A phenylalanine projects from a helix of the target, beside a run of leucines and valines and a short strand. That target is a type II toxin-antitoxin system RelE/ParE family toxin from a Verrucomicrobiota bacterium, and the binder is a nanobody. Every structure and binding effect described here is computed, and none is measured.

Target sequence: MRKPLVVNPEALERLASLSQASRQLCLDAIFGLVEAFGRPHVHSGLSIRKLRPSVFECRAGLDLRILFRDRPESLQVAFIGTHDEVQHELKRGKYG

Starting nanobody: QVQLVESGGGVVQTGDSLMLSCTVSGHSFSRRNVGWFRQTPRKQREFVAAIRSKGGTEIYGNSVKGRFTVSRDNAKNMVYLRMNSLKPEDTAVYFCAVAPEGDIVVFFPEGFAYWGQGTQVTVSS

The predicted pose of the binder on its target:
């Protein structure tokens, strides 16, 4: 069963600030992730990387990363940023 | 060419439930993503929830997760927003909207092609 997607305010803000092209790359990645993640018979070519027990990242184009959490009842898009921005976000301790 | 009509708004008390409905004209409804937005005076439209045509994936803003449920009935050309545990901060005009045909952006007002006129929800403390 596919989990609902929950989008954090910070990620929504970032999506609104991106160029149309970068935004589309992020949306393609998010929707591809939703289709593949948690479905054992579906495999996607997404570059999903586990960072913490329930925290993952995937790529959106060359520059952007999508930080997401696998929650019991939802898949949560927590943050969208460059490589350096994600590293800074991870240091803030919100993700364990 | 596509018309949307929201209904089900009203005045309720904190903690109450309410269900909004949106009727969408046309034969293309089943191929369109559908979203719910809300607006208070002085603010831009805030994303509330959406449901994809492909796979029926439900998408929520963080402020409504666990309280609101979006669903669709393609046979009736309807989309619904069930709102539970309502709070005064949920007070707004609620709009439904449909995207262009296909799997097109569901988070932003500019990604939607047609809009309803809105229905008022007021939650008293």
């Amino acid at each position: 069963m596919r989990k609902p997607l929950v989008v954090n305010p910070e990620a929504l803000e970032r999506l609104a600030s991106l160029s149309q092209a970068s935004r589309q790359l992020c949306l393609d990645a998010i929707f591809g992730l939703v289709e593949a993640f948690g479905r054992p018979h579906v495999h996607s070519g997404l570059s999903i990387r586990k960072l913490r027990p329930s925290v993952f990242e995937c790529r959106a184009g060359l520059d952007l990363r999508i930080l997401f959490r696998d929650r019991p009842e939802s898949l949560q898009v927590a943050f969208i940023g460059t490589h350096d921005e994600v590293q800074h976000e991870l240091k803030r301790g919100k993700y364990g | 060419q596509v018309q949307l009509v929201e209904s089900g708004g009203g005045v309720v008390q904190t903690g109450d439930s309410l269900m909004l409905s949106c009727t969408v004209s046309g034969h293309s409804f089943s191929r369109r993503n559908v979203g719910w937005f809300r607006q208070t005076p002085r603010k831009q439209r805030e994303f509330v929830a959406a449901i994809r045509s492909k796979g029926g994936t439900e998408i929520y803003g963080n402020s409504v997760k666990g309280r609101f449920t979006v669903s669709r009935d393609n046979a009736k050309n309807m989309v619904y927003l069930r709102m539970n545990s309502l709070k005064p901060e949920d007070t707004a005009v609620y709009f439904c909207a449909v995207a262009p045909e296909g799997d097109i952006v569901v988070f932003f007002p500019e990604g939607f092609a047609y809009w309803g006129q809105g229905t008022q929800v007021t939650v008293s403390s």

Numbering runs sequentially along each chain, with no antibody scheme. All replacements are in the binder. Each candidate is built from, and compared with, the best design so far, called the incumbent, which at first is the starting nanobody.

## Candidate 1

The binder's Arg52 (CDR2) and Val106 (CDR3) rest against the target's Phe31, while Gly55 (CDR2) makes a backbone hydrogen bond to the target's Arg2. Does R52G+G55R+V106P gain or lose predicted affinity?

It loses a great deal, and no reliable binding pose emerges. Glycine removes a side chain from Phe31, proline constrains CDR3, and the new arginine brings positive charge near Arg2. Any of these could be responsible.

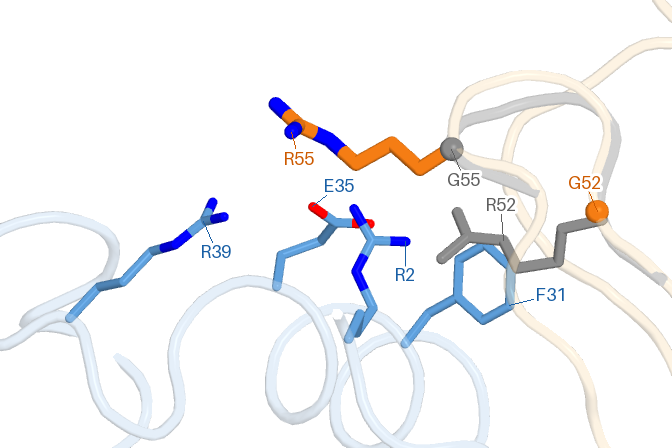
G55R and R52G near the target's Arg2 and Phe31, with old side chains gray, new ones orange and target residues blue. Dashes in these pictures mark polar contacts in a single prediction; only those that persist from model to model count as bonds in the text.

## Candidate 2

Thr57 in CDR2 lies against the target's Val34. Is T57I expected to improve, impair or maintain binding?

It likely maintains binding, so the incumbent stays. Ile57 keeps Val34 and reaches the target's Arg2, but the binder's Asn62 loses its contact with the target's Val6. The gain and loss may cancel.

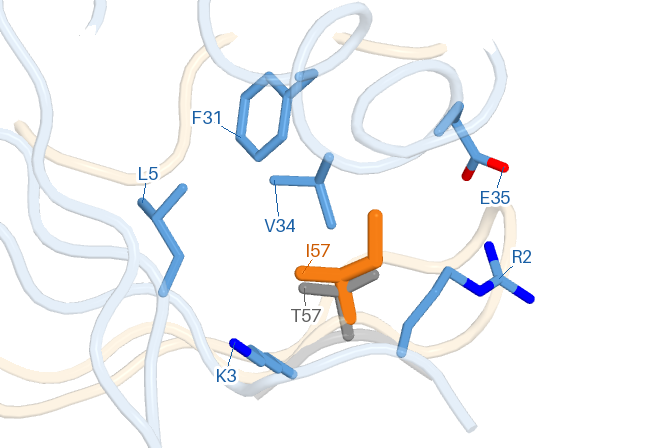
T57I with the target's Arg2, Leu5, Phe31 and Val34.

## Candidate 3

Arg52 leans on the target's Phe31. How would you characterise the predicted impact of R52M on the bound state?

The bound state is destabilised in the model, and its geometry becomes uncertain. Methionine is long and flexible like arginine, but uncharged. In this setting the charged tip may help, though no modelled contact shows how.

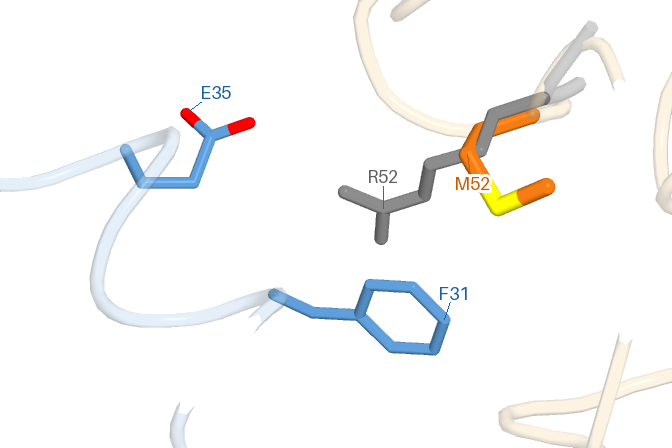
R52M beside the target's Phe31 and Glu35.

## Candidate 4

R52H puts a small aromatic ring where Arg52 meets the target's Phe31. Would it be preferred over the incumbent for engaging the target?

No, the incumbent is predicted to bind far better, and the candidate has no dependable pose. Histidine is shorter and stiffer than arginine or methionine, so it may reach Phe31 less easily.

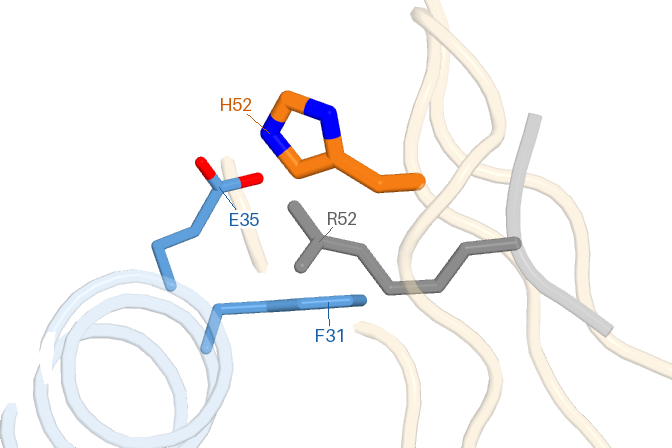
R52H beside the target's Phe31 and Glu35.

## Candidate 5

Gly55 hydrogen-bonds to the target's Arg2. In CDR3, Val105 touches the target's Leu27, and Phe107 nestles among its Val7, Leu12, Leu15 and Leu27. Does G55R+V105I+F107W raise or lower predicted affinity?

It lowers it sharply, and the binder cannot be placed with confidence. Tryptophan may be too bulky for this nonpolar hollow, but G55R, shared with the first candidate, is also a suspect.

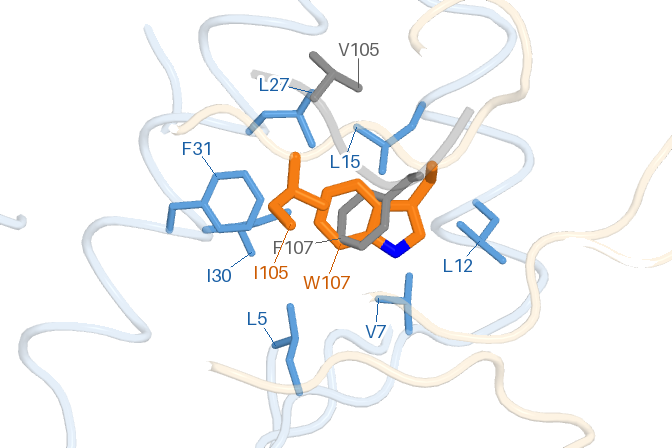
F107W and V105I laid onto the earlier design's pose, near the target's Val7, Leu12, Leu15 and Leu27.

## Candidate 6

Arg52 contacts the target's Phe31, neighbouring CDR2 residue Gly56 grazes its Arg2, and Glu110 in CDR3 has no lasting partner. Is R52F+G56A+E110Q likely to improve, impair or maintain binding?

It likely impairs binding severely, leaving no trustworthy pose. A rigid ring may fit poorly at position 52, and alanine may restrict the CDR2 turn, but the replacements cannot be judged separately.

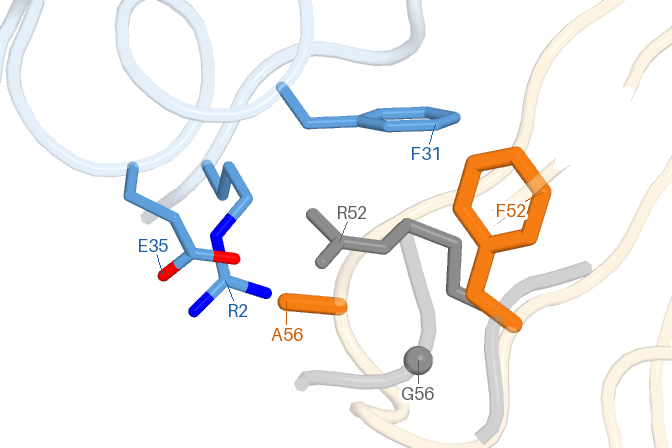
R52F and G56A laid onto the earlier design's pose, near the target's Arg2 and Phe31.

## Candidate 7

Glu58 in CDR2 pairs backbone to backbone with the target's Leu5. Val105 touches the target's Leu27, and Phe107 fills the hollow beside it. What is E58W+V105L+F107S predicted to do to the bound state?

The modelled complex is strongly destabilised and has no well-defined arrangement. Small, polar serine would leave the hollow largely empty, a plausible cause, although the other two replacements may contribute.

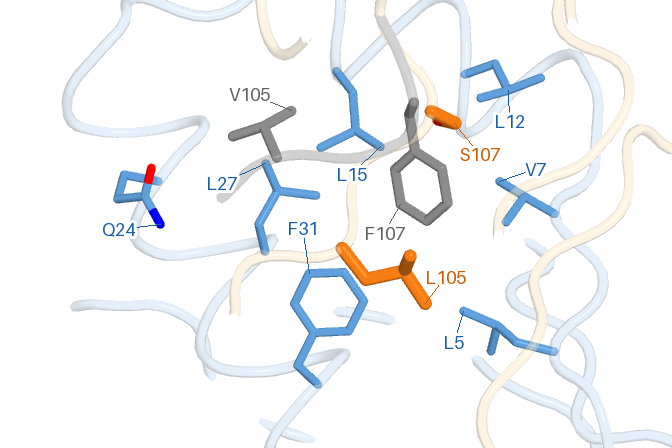
F107S and V105L laid onto the earlier design's pose, near the target's Val7, Leu12, Leu15 and Leu27.

## Candidate 8

Glu58 holds the target's Leu5 through its main chain. Would E58T be preferred over the incumbent?

No, neither is predicted to bind appreciably better, and the incumbent remains. Thr58 keeps the same hydrogen bond. Because that bond uses backbone atoms and threonine suits strands, the glutamate's charge appears dispensable.

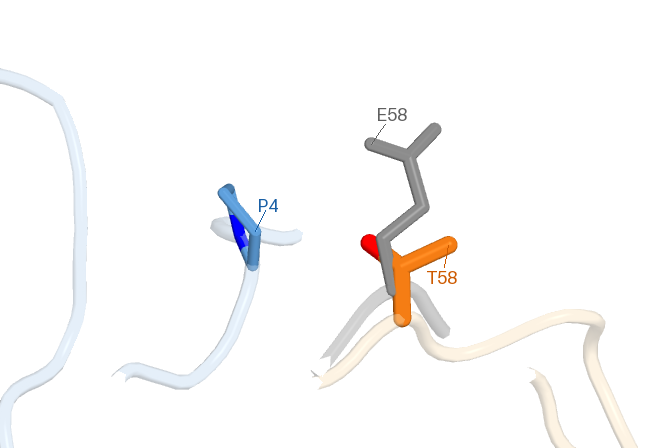
E58T next to the target's Pro4.

## Candidate 9

E58S places serine at the same position, where Glu58 bonds to the backbone of the target's Leu5. Is affinity predicted to rise or fall?

Predicted affinity falls steeply, and no convincing pose remains. Serine may hold the strand less firmly than either threonine or glutamate, but the contacts do not explain so large a difference.

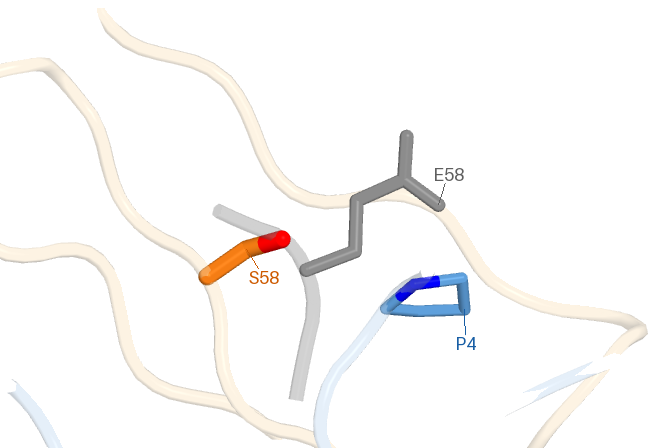
E58S next to the target's Pro4.

## Candidate 10

Arg52 meets the target's Phe31, Phe108 in CDR3 covers its Leu15, Ala16 and Arg23, and Glu110 makes no steady contact. Would you expect R52V+F108K+E110Y to improve, impair or maintain binding?

It likely impairs binding greatly, and the model settles on no clear pose. Lysine would put a positive charge on a mostly nonpolar patch beside Arg23. Valine may also be too short at position 52.

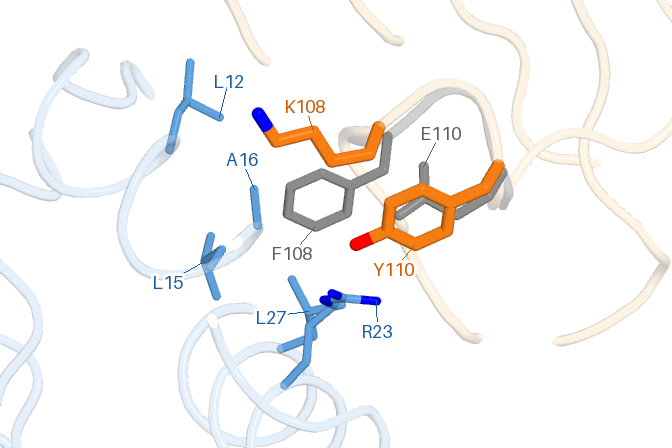
F108K and E110Y laid onto the earlier design's pose, near the target's Leu15, Ala16 and Arg23.

## Candidate 11

In CDR3, Ile104 has no consistent target contact, Val105 touches the target's Leu27, and Phe107 sits among its Val7, Leu12, Leu15 and Leu27. How is I104V+V105E+F107L predicted to affect the bound state?

The modelled bound state is greatly stabilised, and this candidate becomes the incumbent. Glu105 forms a salt bridge with the target's Arg23 while still touching Leu27. Leu107 keeps the hollow's contacts except Leu15, and the binder's Phe108 gains Leu12. Val104 only brushes the target's Gln24, Leu27, Asp28 and Phe31.

Pairing opposite charges at the edge of a nonpolar patch is an appealing explanation, and leucine may also seat more easily than a ring. Neither replacement is tested alone.

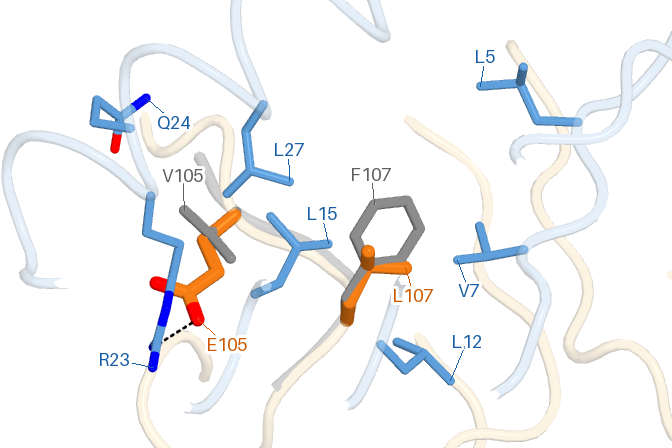
F107L and V105E with the target's Val7, Leu12, Arg23 and Leu27.

## Candidate 12

In the new incumbent, Arg52 still meets the target's Phe31. Thr57 hydrogen-bonds to the target's Arg2 and touches its Leu5 and Val34, while Glu110 forms a salt bridge with its Arg23. Would R52L+T57R+E110M be preferred?

No, the incumbent is predicted to bind much better, and the candidate's placement is unreliable. Methionine cannot keep the salt bridge, and Arg57 could repel Arg2. Leucine's share of the loss is unknown.

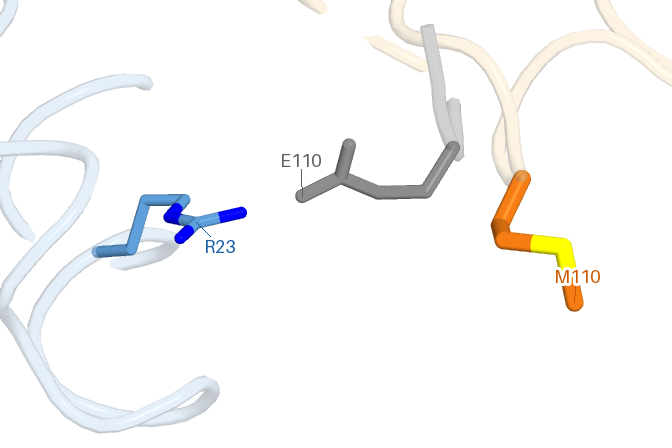
E110M laid onto the earlier design's pose, beside the target's Arg23.

## Candidate 13

Glu58 bonds to the backbone of the target's Leu5, Ala99 in CDR3 has no regular target contact, and Val104 skims the helix bearing Phe31. Does E58P+A99L+V104I gain or lose predicted affinity?

It loses heavily, with no credible pose. Proline lacks a backbone amide hydrogen and tends to disrupt strand pairing, while Leu99 might crowd the base of CDR3. The combination says little about V104I itself.

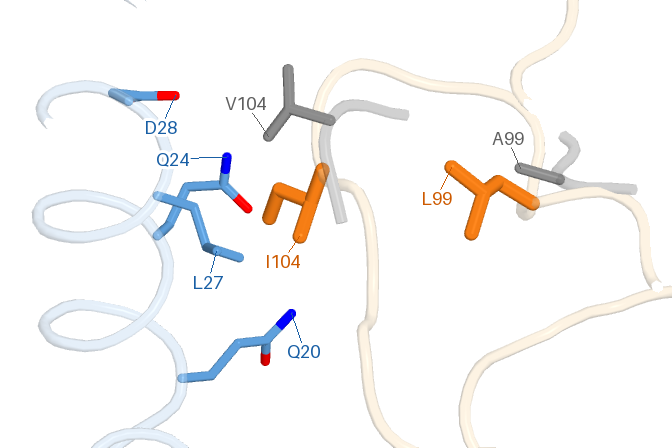
V104I and A99L laid onto the earlier design's pose, near the target's Gln24, Leu27 and Asp28.

## Candidate 14

Arg52 contacts the target's Phe31, Gly55 bonds to its Arg2, and Leu107 rests on its Val7, Leu12 and Leu27. Is R52D+G55A+L107G expected to improve, impair or maintain binding?

It likely impairs binding badly, and the pose is unresolved. Glycine would vacate the hollow, and short, charged aspartate is a poor partner for Phe31. Alanine could also strain the CDR2 turn.

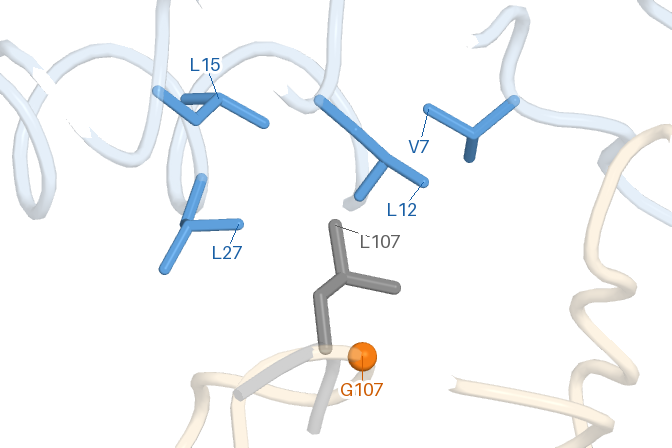
L107G laid onto the earlier design's pose, among the target's Val7, Leu12, Leu15 and Leu27.

## Candidate 15

Val104 makes only light contact with the target's Gln24, Leu27, Asp28 and Phe31. What is the predicted impact of V104I alone, a return to the starting residue, on the bound state?

The bound state is stabilised in the model, making this the incumbent. Ile104 now sits firmly against Leu27, Asp28 and Phe31, its extra carbon probably closing a gap. This suggests that the gain in candidate 11 comes from V105E, F107L or both.

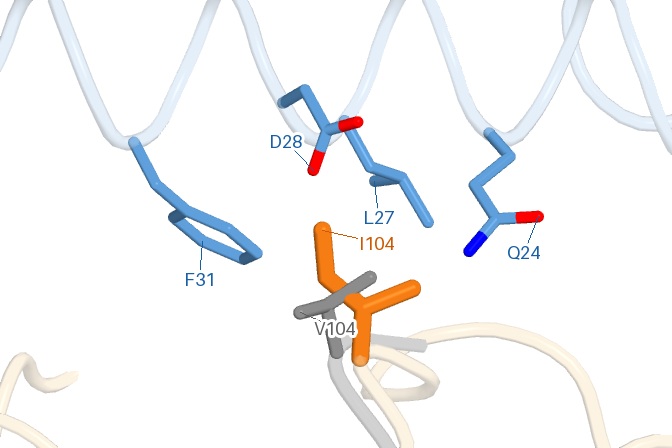
V104I with the target's Gln24, Leu27, Asp28 and Phe31.

## Candidate 16

In this incumbent, Arg52 touches the target's Phe31, Thr57 touches its Leu5, and Glu58 pairs with the Leu5 backbone. Would R52M+T57I+E58T be preferred for engaging the target?

Yes, it is predicted to bind better and takes over as incumbent. Met52 retains Phe31, Ile57 contacts Phe31 and Val34, and Thr58 preserves the backbone bond. In the binder's framework, Phe47 gains contact with the target's Val7 and Asn62 bonds to that residue's backbone. Glu105 also settles against the target's Arg23.

A more nonpolar surround for Phe31 may explain the gain. Singly, in the starting design, these replacements are neutral or harmful, so their value seems to depend on one another or on the altered CDR3.

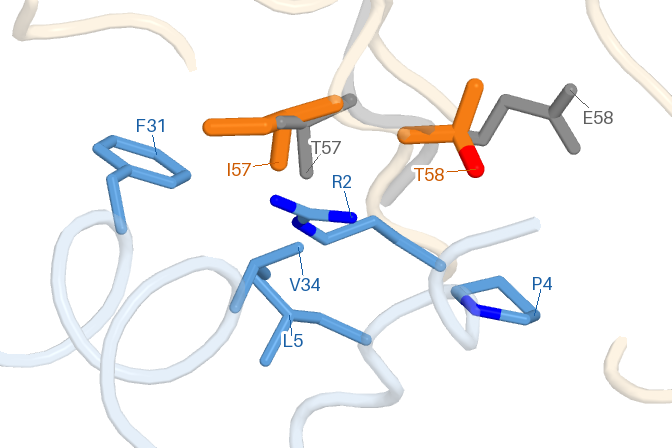
T57I and E58T with the target's Pro4, Leu5, Phe31 and Val34.

## Candidate 17

Phe108 spans the target's Leu12, Leu15, Ala16 and Arg23. Does F108V gain or lose predicted affinity?

It loses substantially, and the incumbent stands. Val108 reaches only Ala16 and Arg23. The binder's Leu107 picks up Leu15, but Phe47 loses the target's Val7 and Glu105 loses a hydrogen bond to the target's Gln24. Valine is probably too small to bridge this patch, loosening contacts elsewhere.

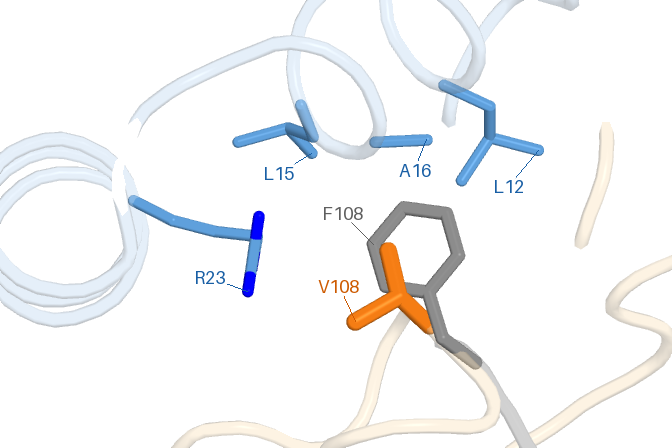
F108V with the target's Leu12, Leu15, Ala16 and Arg23.

## What the target wants

The best design overall is candidate 16, which carries R52M+T57I+E58T+V105E+F107L. It is predicted to bind far better than the starting nanobody, with a confidently modelled interface.

Final nanobody: QVQLVESGGGVVQTGDSLMLSCTVSGHSFSRRNVGWFRQTPRKQREFVAAIMSKGGITIYGNSVKGRFTVSRDNAKNMVYLRMNSLKPEDTAVYFCAVAPEGDIEVLFPEGFAYWGQGTQVTVSS

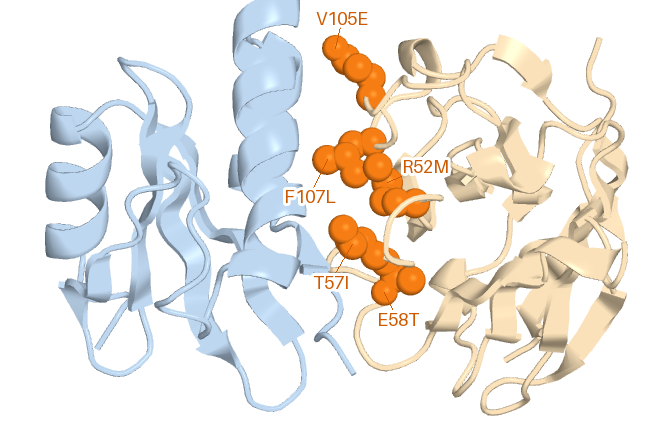
The final complex, with the target pale blue, the binder pale orange and side chains that differ from the start as orange spheres.

The predictions favor a binder that pairs with the target's strand and covers the adjoining helices. The binder's Thr58, Tyr60 and Asn62 make backbone bonds to the target's Leu5 and Val7, supported by contacts from Phe47 and Lys65. Position 58 accepts threonine or glutamate, while serine fares poorly.

Around the target's Phe31, they favor nonpolar side chains: Met52, Ile57, Ile59, Ile104 and Val106. Position 52 appears to need length and flexibility, with methionine succeeding only alongside other replacements, and isoleucine outperforms valine at 104. In CDR3, the favored arrangement also has Leu107 against the target's Leu12 and Leu27, a large ring at 108, and Glu105 paired with the target's Arg23 and Gln24.

The clearest things to avoid are histidine at 52, serine at 58 and valine at 108. Replacing Gly55 or Gly56, introducing proline at 58 or 106, placing positive charge near the target's arginines, and making position 107 tiny or very bulky also look unfavorable, though these are seen only in combinations.